# Designing a minibinder against thaumatin

The target is thaumatin from Pterula gracilis: MHFQSSLTLALGALASLVRVAAVHNVTFTNNCETALVPTWSSGLDLRKGASLAPGATAKYVIPETYSMSNFYAQDGSCTEPGGQGCTSFHCTLPPVGPSNECHLKVSNGFNIPLKFQLTDGCDASRTCRDGDCSGSDLDRIVCRVHQFGIELTFCPA

The starting binder has 74 residues: QPSDYEAQIRALEAEIEEIKKAKGNPEARAAFAQYLTKPLSPGEEEIAFRKYIDAVLKEYYEELQRLQRRLEAQ

Structure prediction before any mutation:
Amino acid sequence: MHFQSSLTLALGALASLVRVAAVHNVTFTNNCETALVPTWSSGLDLRKGASLAPGATAKYVIPETYSMSNFYAQDGSCTEPGGQGCTSFHCTLPPVGPSNECHLKVSNGFNIPLKFQLTDGCDASRTCRDGDCSGSDLDRIVCRVHQFGIELTFCPA
Amino acid sequence: QPSDYEAQIRALEAEIEEIKKAKGNPEARAAFAQYLTKPLSPGEEEIAFRKYIDAVLKEYYEELQRLQRRLEAQ
């Protein structure tokens, strides 16, 4: 009895700490021939990673709520913040409601091919191989899991 | 749930108002400048900042319209 109560309190405290640190794992893989700078944003929140060498993978985390998020890689051809000129991956990760929605976006331009794969409770993938991708390539994918993972591959095979 | 779309709409509207305020905020501009890939003159920096804000707002308004259409379709 007392050990279960102590364990329950410890698990409750750990669960509270985990919930405060709840995140989406994001993996950037560079299969291109040149170095890339991973970049992501939500509203006015701008982040960028270290330069990612050809063949390398980097991992980051984003908050569980990351409202109007955009993810892309800068190769020198799309230098403006916010993904102008870059092929991008967009997620709406709202603070309320049971679902998140993600899709590829080329409306701001195209610099390099991009594939996304959702993981950890969602299993959906889309790929844009050129600036003319359309139709189902740009489908908005609904994910009803709050802490799914995101895998982004630039220049996918 | 009908209330989910209404709550999402209100959340986006609140974010839009905060983003609009950023246009006149020197601290927001300074934070933006830290992410530029190359240094810009003060005039060029202001133009780039306003262009970025406008691009962000455009995405927010498009999503707001999408949510409003979903609410109307319920």

The binder's three helices meet a site of strands and loops. The target offers nonpolar surface at Leu44, Leu46, Met68 and Pro81, exposed backbone at Gly43, and charges at Glu101, Lys105 and Arg140.

All structures and binding outcomes here come from a computer model's assessment of predicted interfaces, not from measurement. Each variant is built on the current lead, initially the starting design, and compared with it. Residues belong to the binder unless assigned to the target.

## Variant 1

What does Leu12Met + Tyr52His + Tyr60Leu + Arg70Phe do?

Prediction: Computed affinity decreases. In helix 3, His52 loses tyrosine's hydrogen bond to target Gly43 and most of its packing around target Leu46 and Pro81. Met12 loosens from target Met68, Leu60 leaves target Gly43, and Phe70 gives up the salt bridge to target Glu101. Any of these losses could contribute.

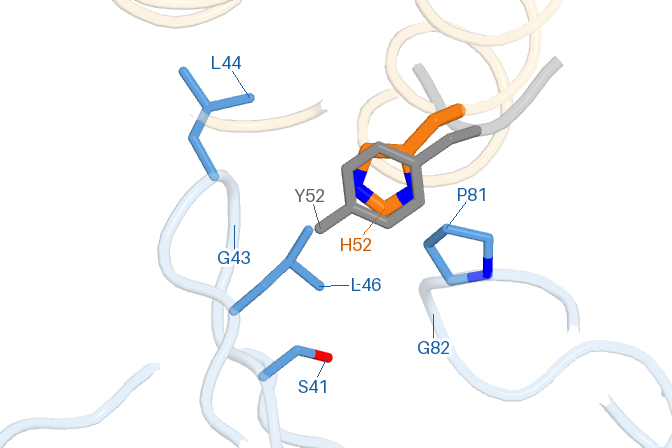
Tyr52His near target Gly43, Leu46 and Pro81, with the old side chain gray, the new one orange and target residues blue. Only one of the repeated predictions is pictured each time, with dashes for its possible hydrogen bonds; the text goes by what most predictions agree on, which may be fewer bonds.

## Variant 2

How does Gln8Arg + Phe32Tyr compare?

Prediction: It is inferior by the score. In helix 1, Arg8 trades packing on target Pro94 and Val96, and a hydrogen bond to the latter's backbone, for a salt bridge with target Glu101. Arg70 loses that same partner, suggesting the arginines compete. Tyr32 still rests on target Pro81.

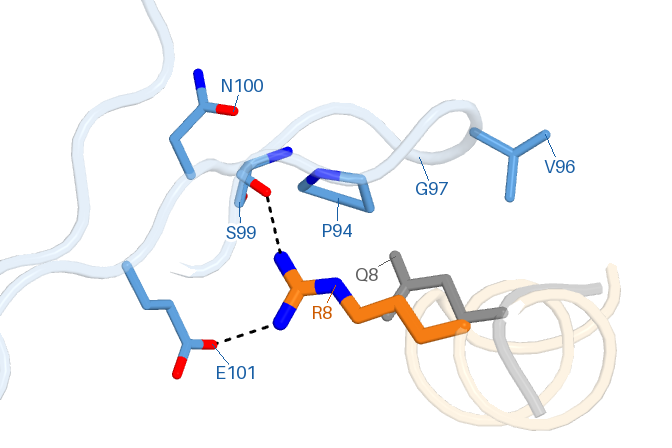
Gln8Arg beside target Pro94, Val96 and Glu101.

## Variant 3

What follows from Asp4Tyr + Phe32Val + Glu63Asp + Arg70Ile?

Prediction: The modelled interaction gets weaker. Tyr4, in the opening loop, gains packing on target Gly97 and Pro98, and Asp63 preserves glutamate's contacts. However, the smaller Val32 leaves target Pro81, and Ile70 cannot pair with target Glu101. These losses seem to outweigh the gain.

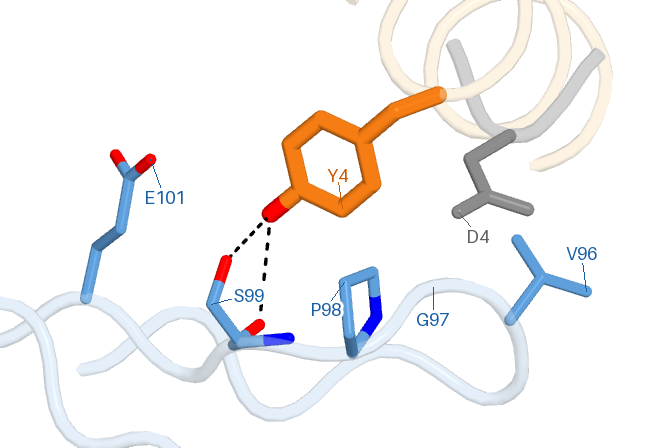
Asp4Tyr beside target Gly97, Pro98 and Ser99.

## Variant 4

What is the effect of Glu15Gly + Ala22Thr + Val56Arg + Glu59Ile?

Prediction: Computed affinity decreases sharply, and the binder cannot be placed reliably. In the current lead, Val56 lies against target Gly43, while Glu59 hydrogen-bonds to target Asn70 and pairs with target Lys105. Arginine may crowd the first spot, and isoleucine cannot supply the polar contacts. Glycine may also destabilize helix 1.

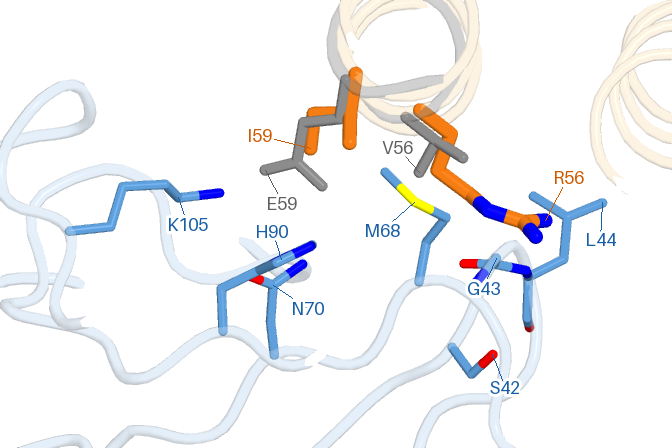
Val56Arg + Glu59Ile laid onto the earlier design's pose, near target Gly43, Asn70 and Lys105.

## Variant 5

How does Asp4Lys + Tyr60Phe fare?

Prediction: It is far inferior by the score, with no dependable bound arrangement. Asp4 only grazes the target in the current lead, while Tyr60 covers target Gly43 and Met68. Phenylalanine keeps the ring, so these contacts do not explain so large an effect.

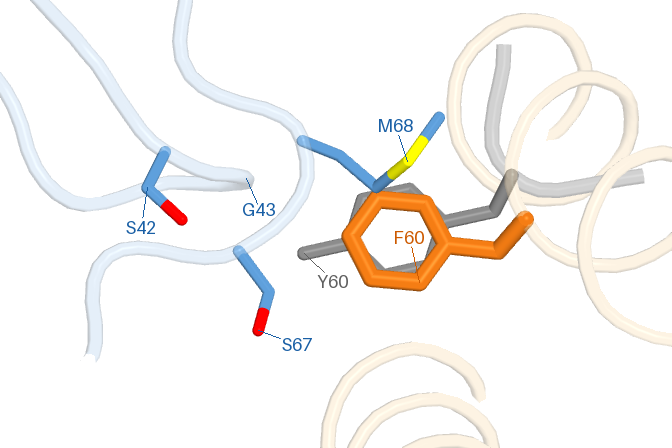
Tyr60Phe beside target Gly43 and Met68.

## Variant 6

What happens with Gln8Leu + Glu13Gln + Tyr35Phe + Tyr60Glu?

Prediction: These changes are expected to reduce affinity. Phe35 in helix 2 adds target Thr39 and Pro81 to its contacts, but Leu8 cannot hydrogen-bond to target Val96. Glu60 leaves target Gly43 and sets a charge against nonpolar target Met68, probably a poor match. Position 13 stays off the interface.

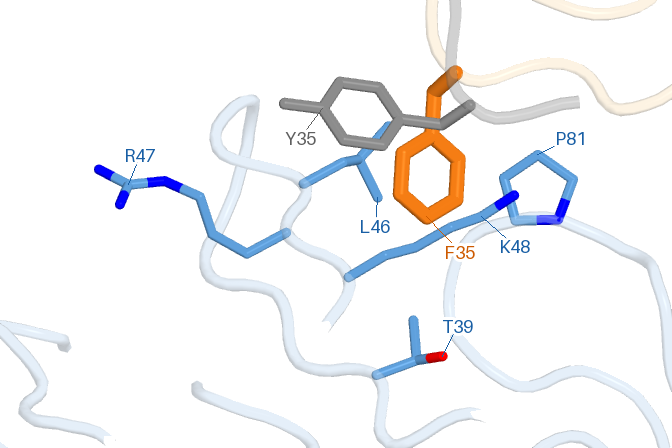
Tyr35Phe among target Thr39, Leu46, Lys48 and Pro81.

## Variant 7

What does Phe32Met + Tyr35Gly + Glu59Arg + Glu63Lys do?

Prediction: The modelled interaction gets much weaker, and its geometry is uncertain. Glu59 and Glu63 pair with target Lys105 and Arg140 in the current lead, so reversing their charges plausibly turns attraction into repulsion. Gly35 also removes the ring lying along target Leu46, Arg47 and Lys48.

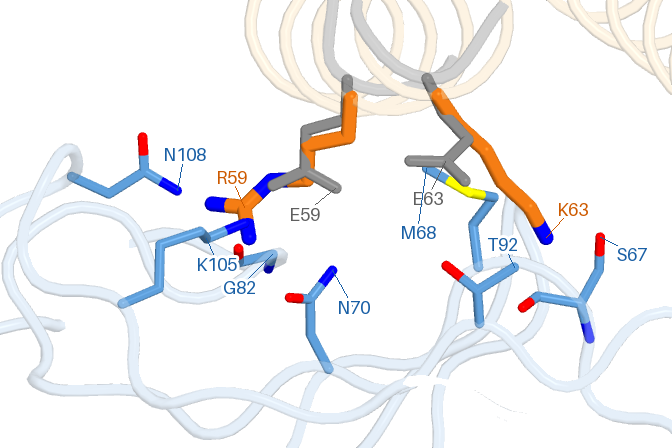
Glu59Arg + Glu63Lys overlaid on the earlier design's pose, near target Met68, Asn70 and Lys105.

## Variant 8

How does Leu12Phe + Tyr60Trp compare?

Prediction: The pair is predicted to be neutral and is not kept. Both larger rings retain target Met68 and reach target Ser67, with Phe12 extending to target Thr92 and Pro94. Meanwhile, Ile19 loses target Leu44. This region appears to accept aromatic bulk without a net reward.

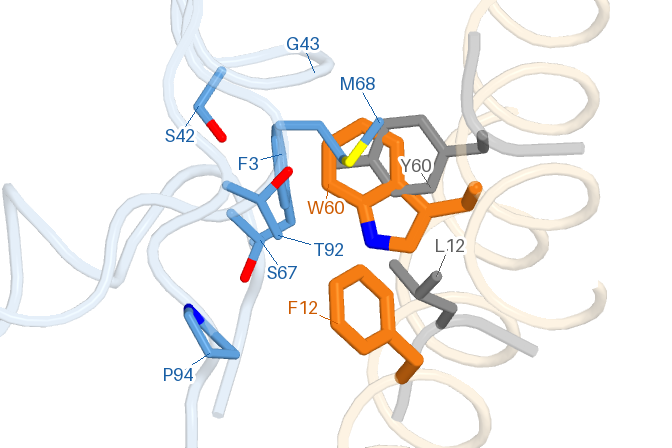
Leu12Phe + Tyr60Trp around target Ser67, Met68 and Pro94.

## Variant 9

What follows from Ile19Glu + Lys51Val + Tyr60Met + Arg66Leu?

Prediction: Expected affinity decreases greatly. Charged Glu19 abandons target Leu44, and Met60 keeps target Met68 but not Gly43. The binder shifts, separating Leu12 from target Met68 and breaking Glu59's hydrogen bond to target Asn70. The original packing may help hold the helices in register.

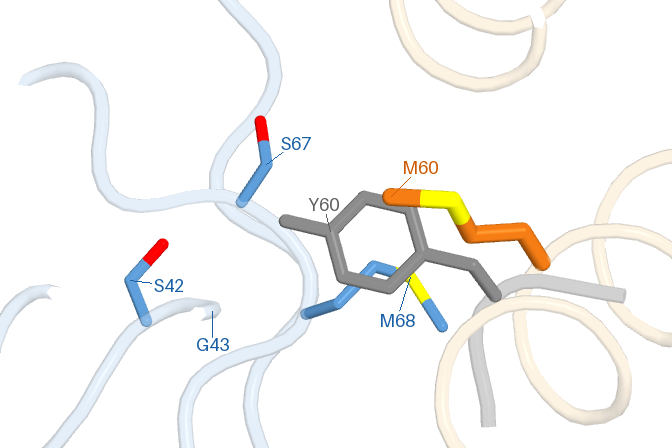
Tyr60Met near target Gly43, Ser67 and Met68.

## Variant 10

How does Gln8Leu + Tyr35Phe + Glu59Gln + Tyr60Glu fare?

Prediction: It is far inferior by the score. Gln59 loses the salt bridge to target Lys105 and the hydrogen bond to target Asn70, while Glu60 only skims target Met68. Variant 6, a milder setback, differs only in keeping Glu59 and changing the noncontacting Glu13. This suggests that the charge at 59 matters.

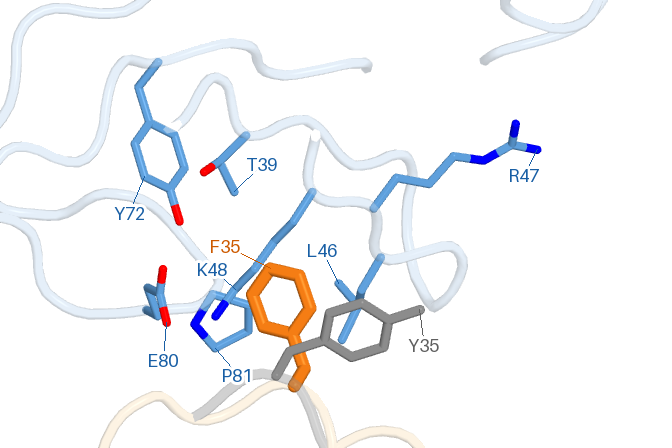
Tyr35Phe near target Leu46, Lys48, Glu80 and Pro81.

## Variant 11

What is the effect of Ser3Ile + Tyr52Phe?

Prediction: Computed affinity increases, and both changes enter the current lead. Ile3 brings the opening loop into contact with target Ser99. Phe52 gives up the hydrogen bond to target Gly43 but stays against target Leu44, Leu46, Pro81 and Gly82. A plain ring seems sufficient on this nonpolar patch, though either change could supply the gain.

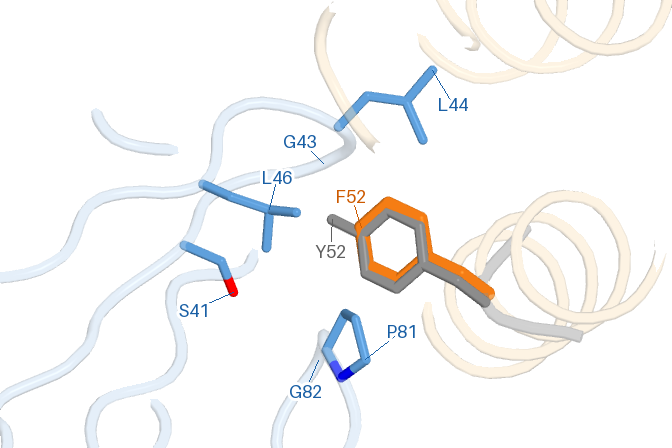
Tyr52Phe among target Gly43, Leu44, Leu46 and Pro81.

## Variant 12

What happens with Gln8Asp + Ala11Val + Tyr35Gly + Tyr60Glu?

Prediction: The combination is predicted to be strongly deleterious. Gly35 has no side chain to lay on target Leu46 and Lys48. Glu60 loses the packing and hydrogen bond that Tyr60 now makes with target Gly43. Contacts at 8 and 11 change little, so the missing rings are the likelier cause.

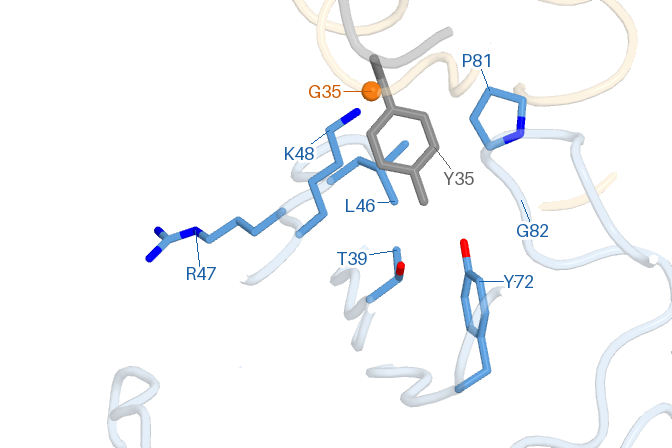
Tyr35Gly beside target Leu46, Arg47 and Lys48.

## Variant 13

What does Thr37Leu + Glu59Pro + Glu63Pro + Arg70Lys do?

Prediction: It is expected to reduce affinity greatly, and no trustworthy complex emerges. The prolines remove the acids that pair with target Lys105 and Arg140. Lacking a backbone amide hydrogen, they probably also disrupt helix 3, which carries much of the interface.

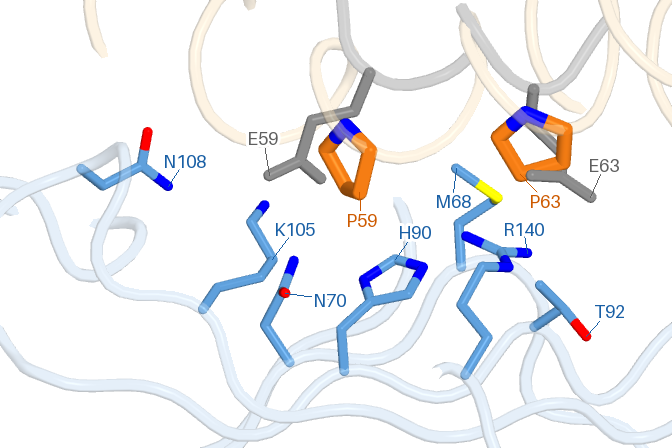
Glu59Pro + Glu63Pro placed on the earlier design's pose, near target Asn70, Lys105 and Arg140.

## Variant 14

How does Ala11His + Tyr35Trp + Ile53Val + Ala55Tyr compare?

Prediction: It is superior by the score and becomes the current lead. Trp35 retains target Leu46 and Lys48 while spreading onto target Thr39, Arg47 and Pro81. Where alanine makes no lasting contact, Tyr55 reaches target Gly82, Gln84 and Asn108, hydrogen-bonding to the last. His11 stays on target Pro95, and Val53 settles against target Leu44. Broader aromatic coverage is a plausible reason, although no change is tested alone.

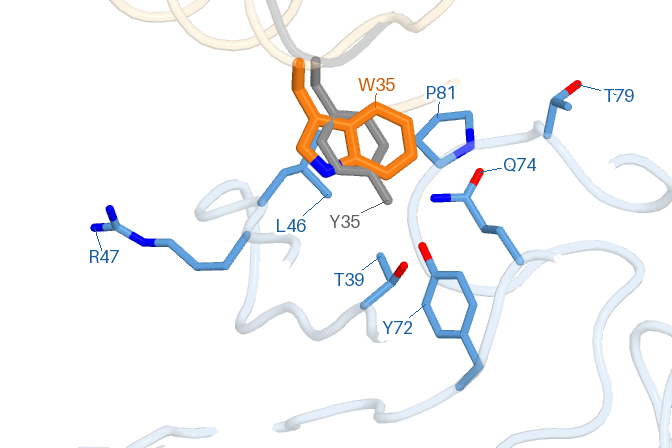
Tyr35Trp among target Thr39, Leu46, Arg47 and Pro81.

## Variant 15

What follows from Glu15Leu + Tyr55His?

Prediction: Computed affinity is about unchanged, so the current lead stays. Leu15 loses the hydrogen bond to target Ser67, and His55 keeps target Gln84 but not Gly82 or Asn108. New hydrogen bonds from His11 to target Ser67 and from Glu59 to target Asn108 may compensate.

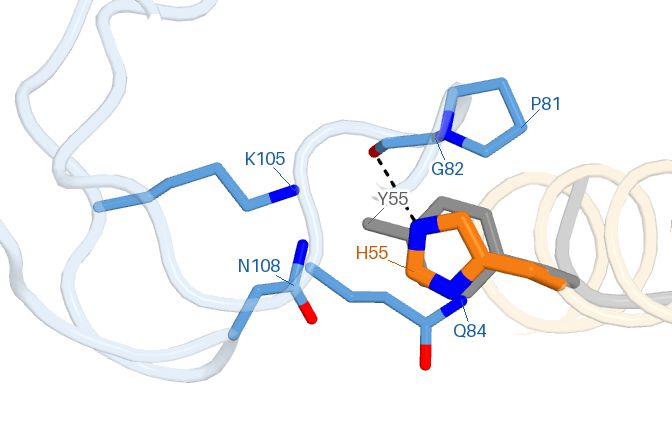
Tyr55His near target Gly82, Gln84 and Asn108.

## Variant 16

How does Ala7Glu + Glu15Asn + Ile19Phe + Arg66Lys fare?

Prediction: The modelled interaction gets far weaker. Lys66 gains a salt bridge with target Glu101, but the shorter Asn15 loses the hydrogen bond to target Ser67. Phe19 covers target Gly43 and Leu44, where Phe52, Val53 and Val56 each lose packing. Its ring may be displacing helix 3.

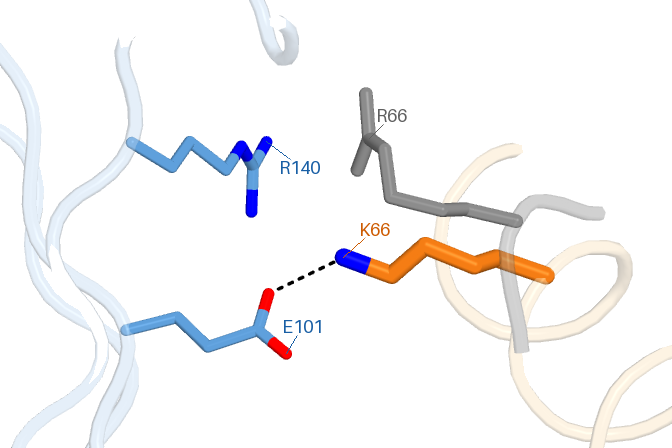
Arg66Lys beside target Glu101 and Arg140.

## Variant 17

What is the effect of Glu15Ala + Val56Ala + Tyr60Asp + Arg66His?

Prediction: Expected affinity decreases steeply. The shorter Ala56 and Asp60 surrender most of their positions' contact with target Gly43, Leu44 and Met68. Ala15 leaves target Ser67, and Glu59 no longer bonds to target Asn70. His66's new hydrogen bonds to target Glu101 and Arg140 apparently cannot compensate.

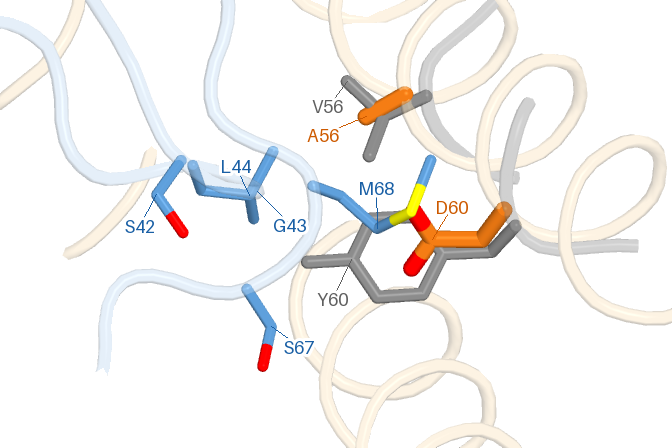
Val56Ala + Tyr60Asp near target Gly43, Leu44 and Met68.

## Variant 18

What happens with Gln8Arg + Ile19Met + Phe52Trp + Arg70Lys?

Prediction: The set is predicted to be deleterious. As in variant 2, Arg8 pairs with target Glu101 while position 70 loses it. Met19 and Trp52 both reach target Gly43, but Val53 and Val56 leave target Leu44, and Glu59 loses its bond to target Asn70. The larger ring may crowd its neighbors.

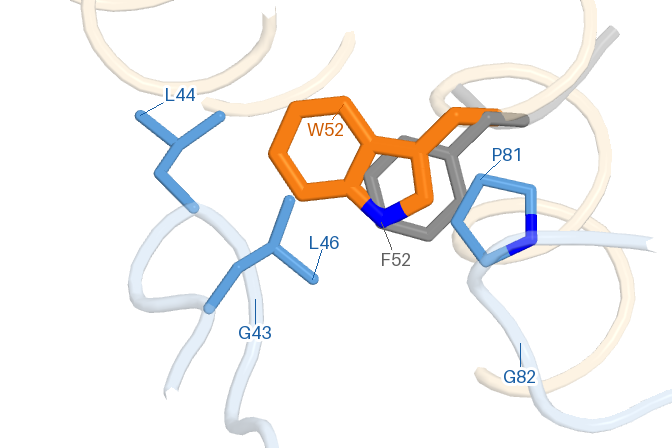
Phe52Trp among target Gly43, Leu44, Leu46 and Pro81.

## The resulting design

The best design overall is variant 14, far superior to the start by the score. It carries Ser3Ile + Ala11His + Tyr35Trp + Tyr52Phe + Ile53Val + Ala55Tyr.

Its sequence is: QPIDYEAQIRHLEAEIEEIKKAKGNPEARAAFAQWLTKPLSPGEEEIAFRKFVDYVLKEYYEELQRLQRRLEAQ

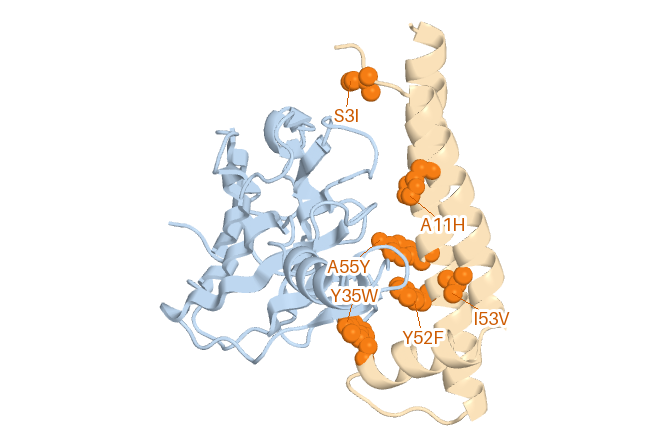
The whole final complex, with the target pale blue, the binder pale orange and side chains that differ from the start as orange spheres.

## What this target wants

Because changes come in groups, preferences at single positions are inferences. The predictions favor aromatic coverage around target Leu46 and Pro81, supplied by Phe32, Trp35 and Phe52, with Tyr55 reaching target Asn108. They favor moderately sized nonpolar side chains at 19, 53 and 56 around target Leu44, and a large ring at 60 over target Gly43 and Met68: tyrosine, or tryptophan alongside Phe12.

The favored charges are acids at 59 and 63, facing target Lys105 and Arg140, and Arg70, facing target Glu101. Gln8 suits the backbone of target Val96.

The predictions argue against basic residues or prolines at 59 and 63, glycine at 35, acids at 60, arginine at 8 and extra bulk around target Leu44. New contacts appear most useful when they leave the existing packing and salt bridges largely in place.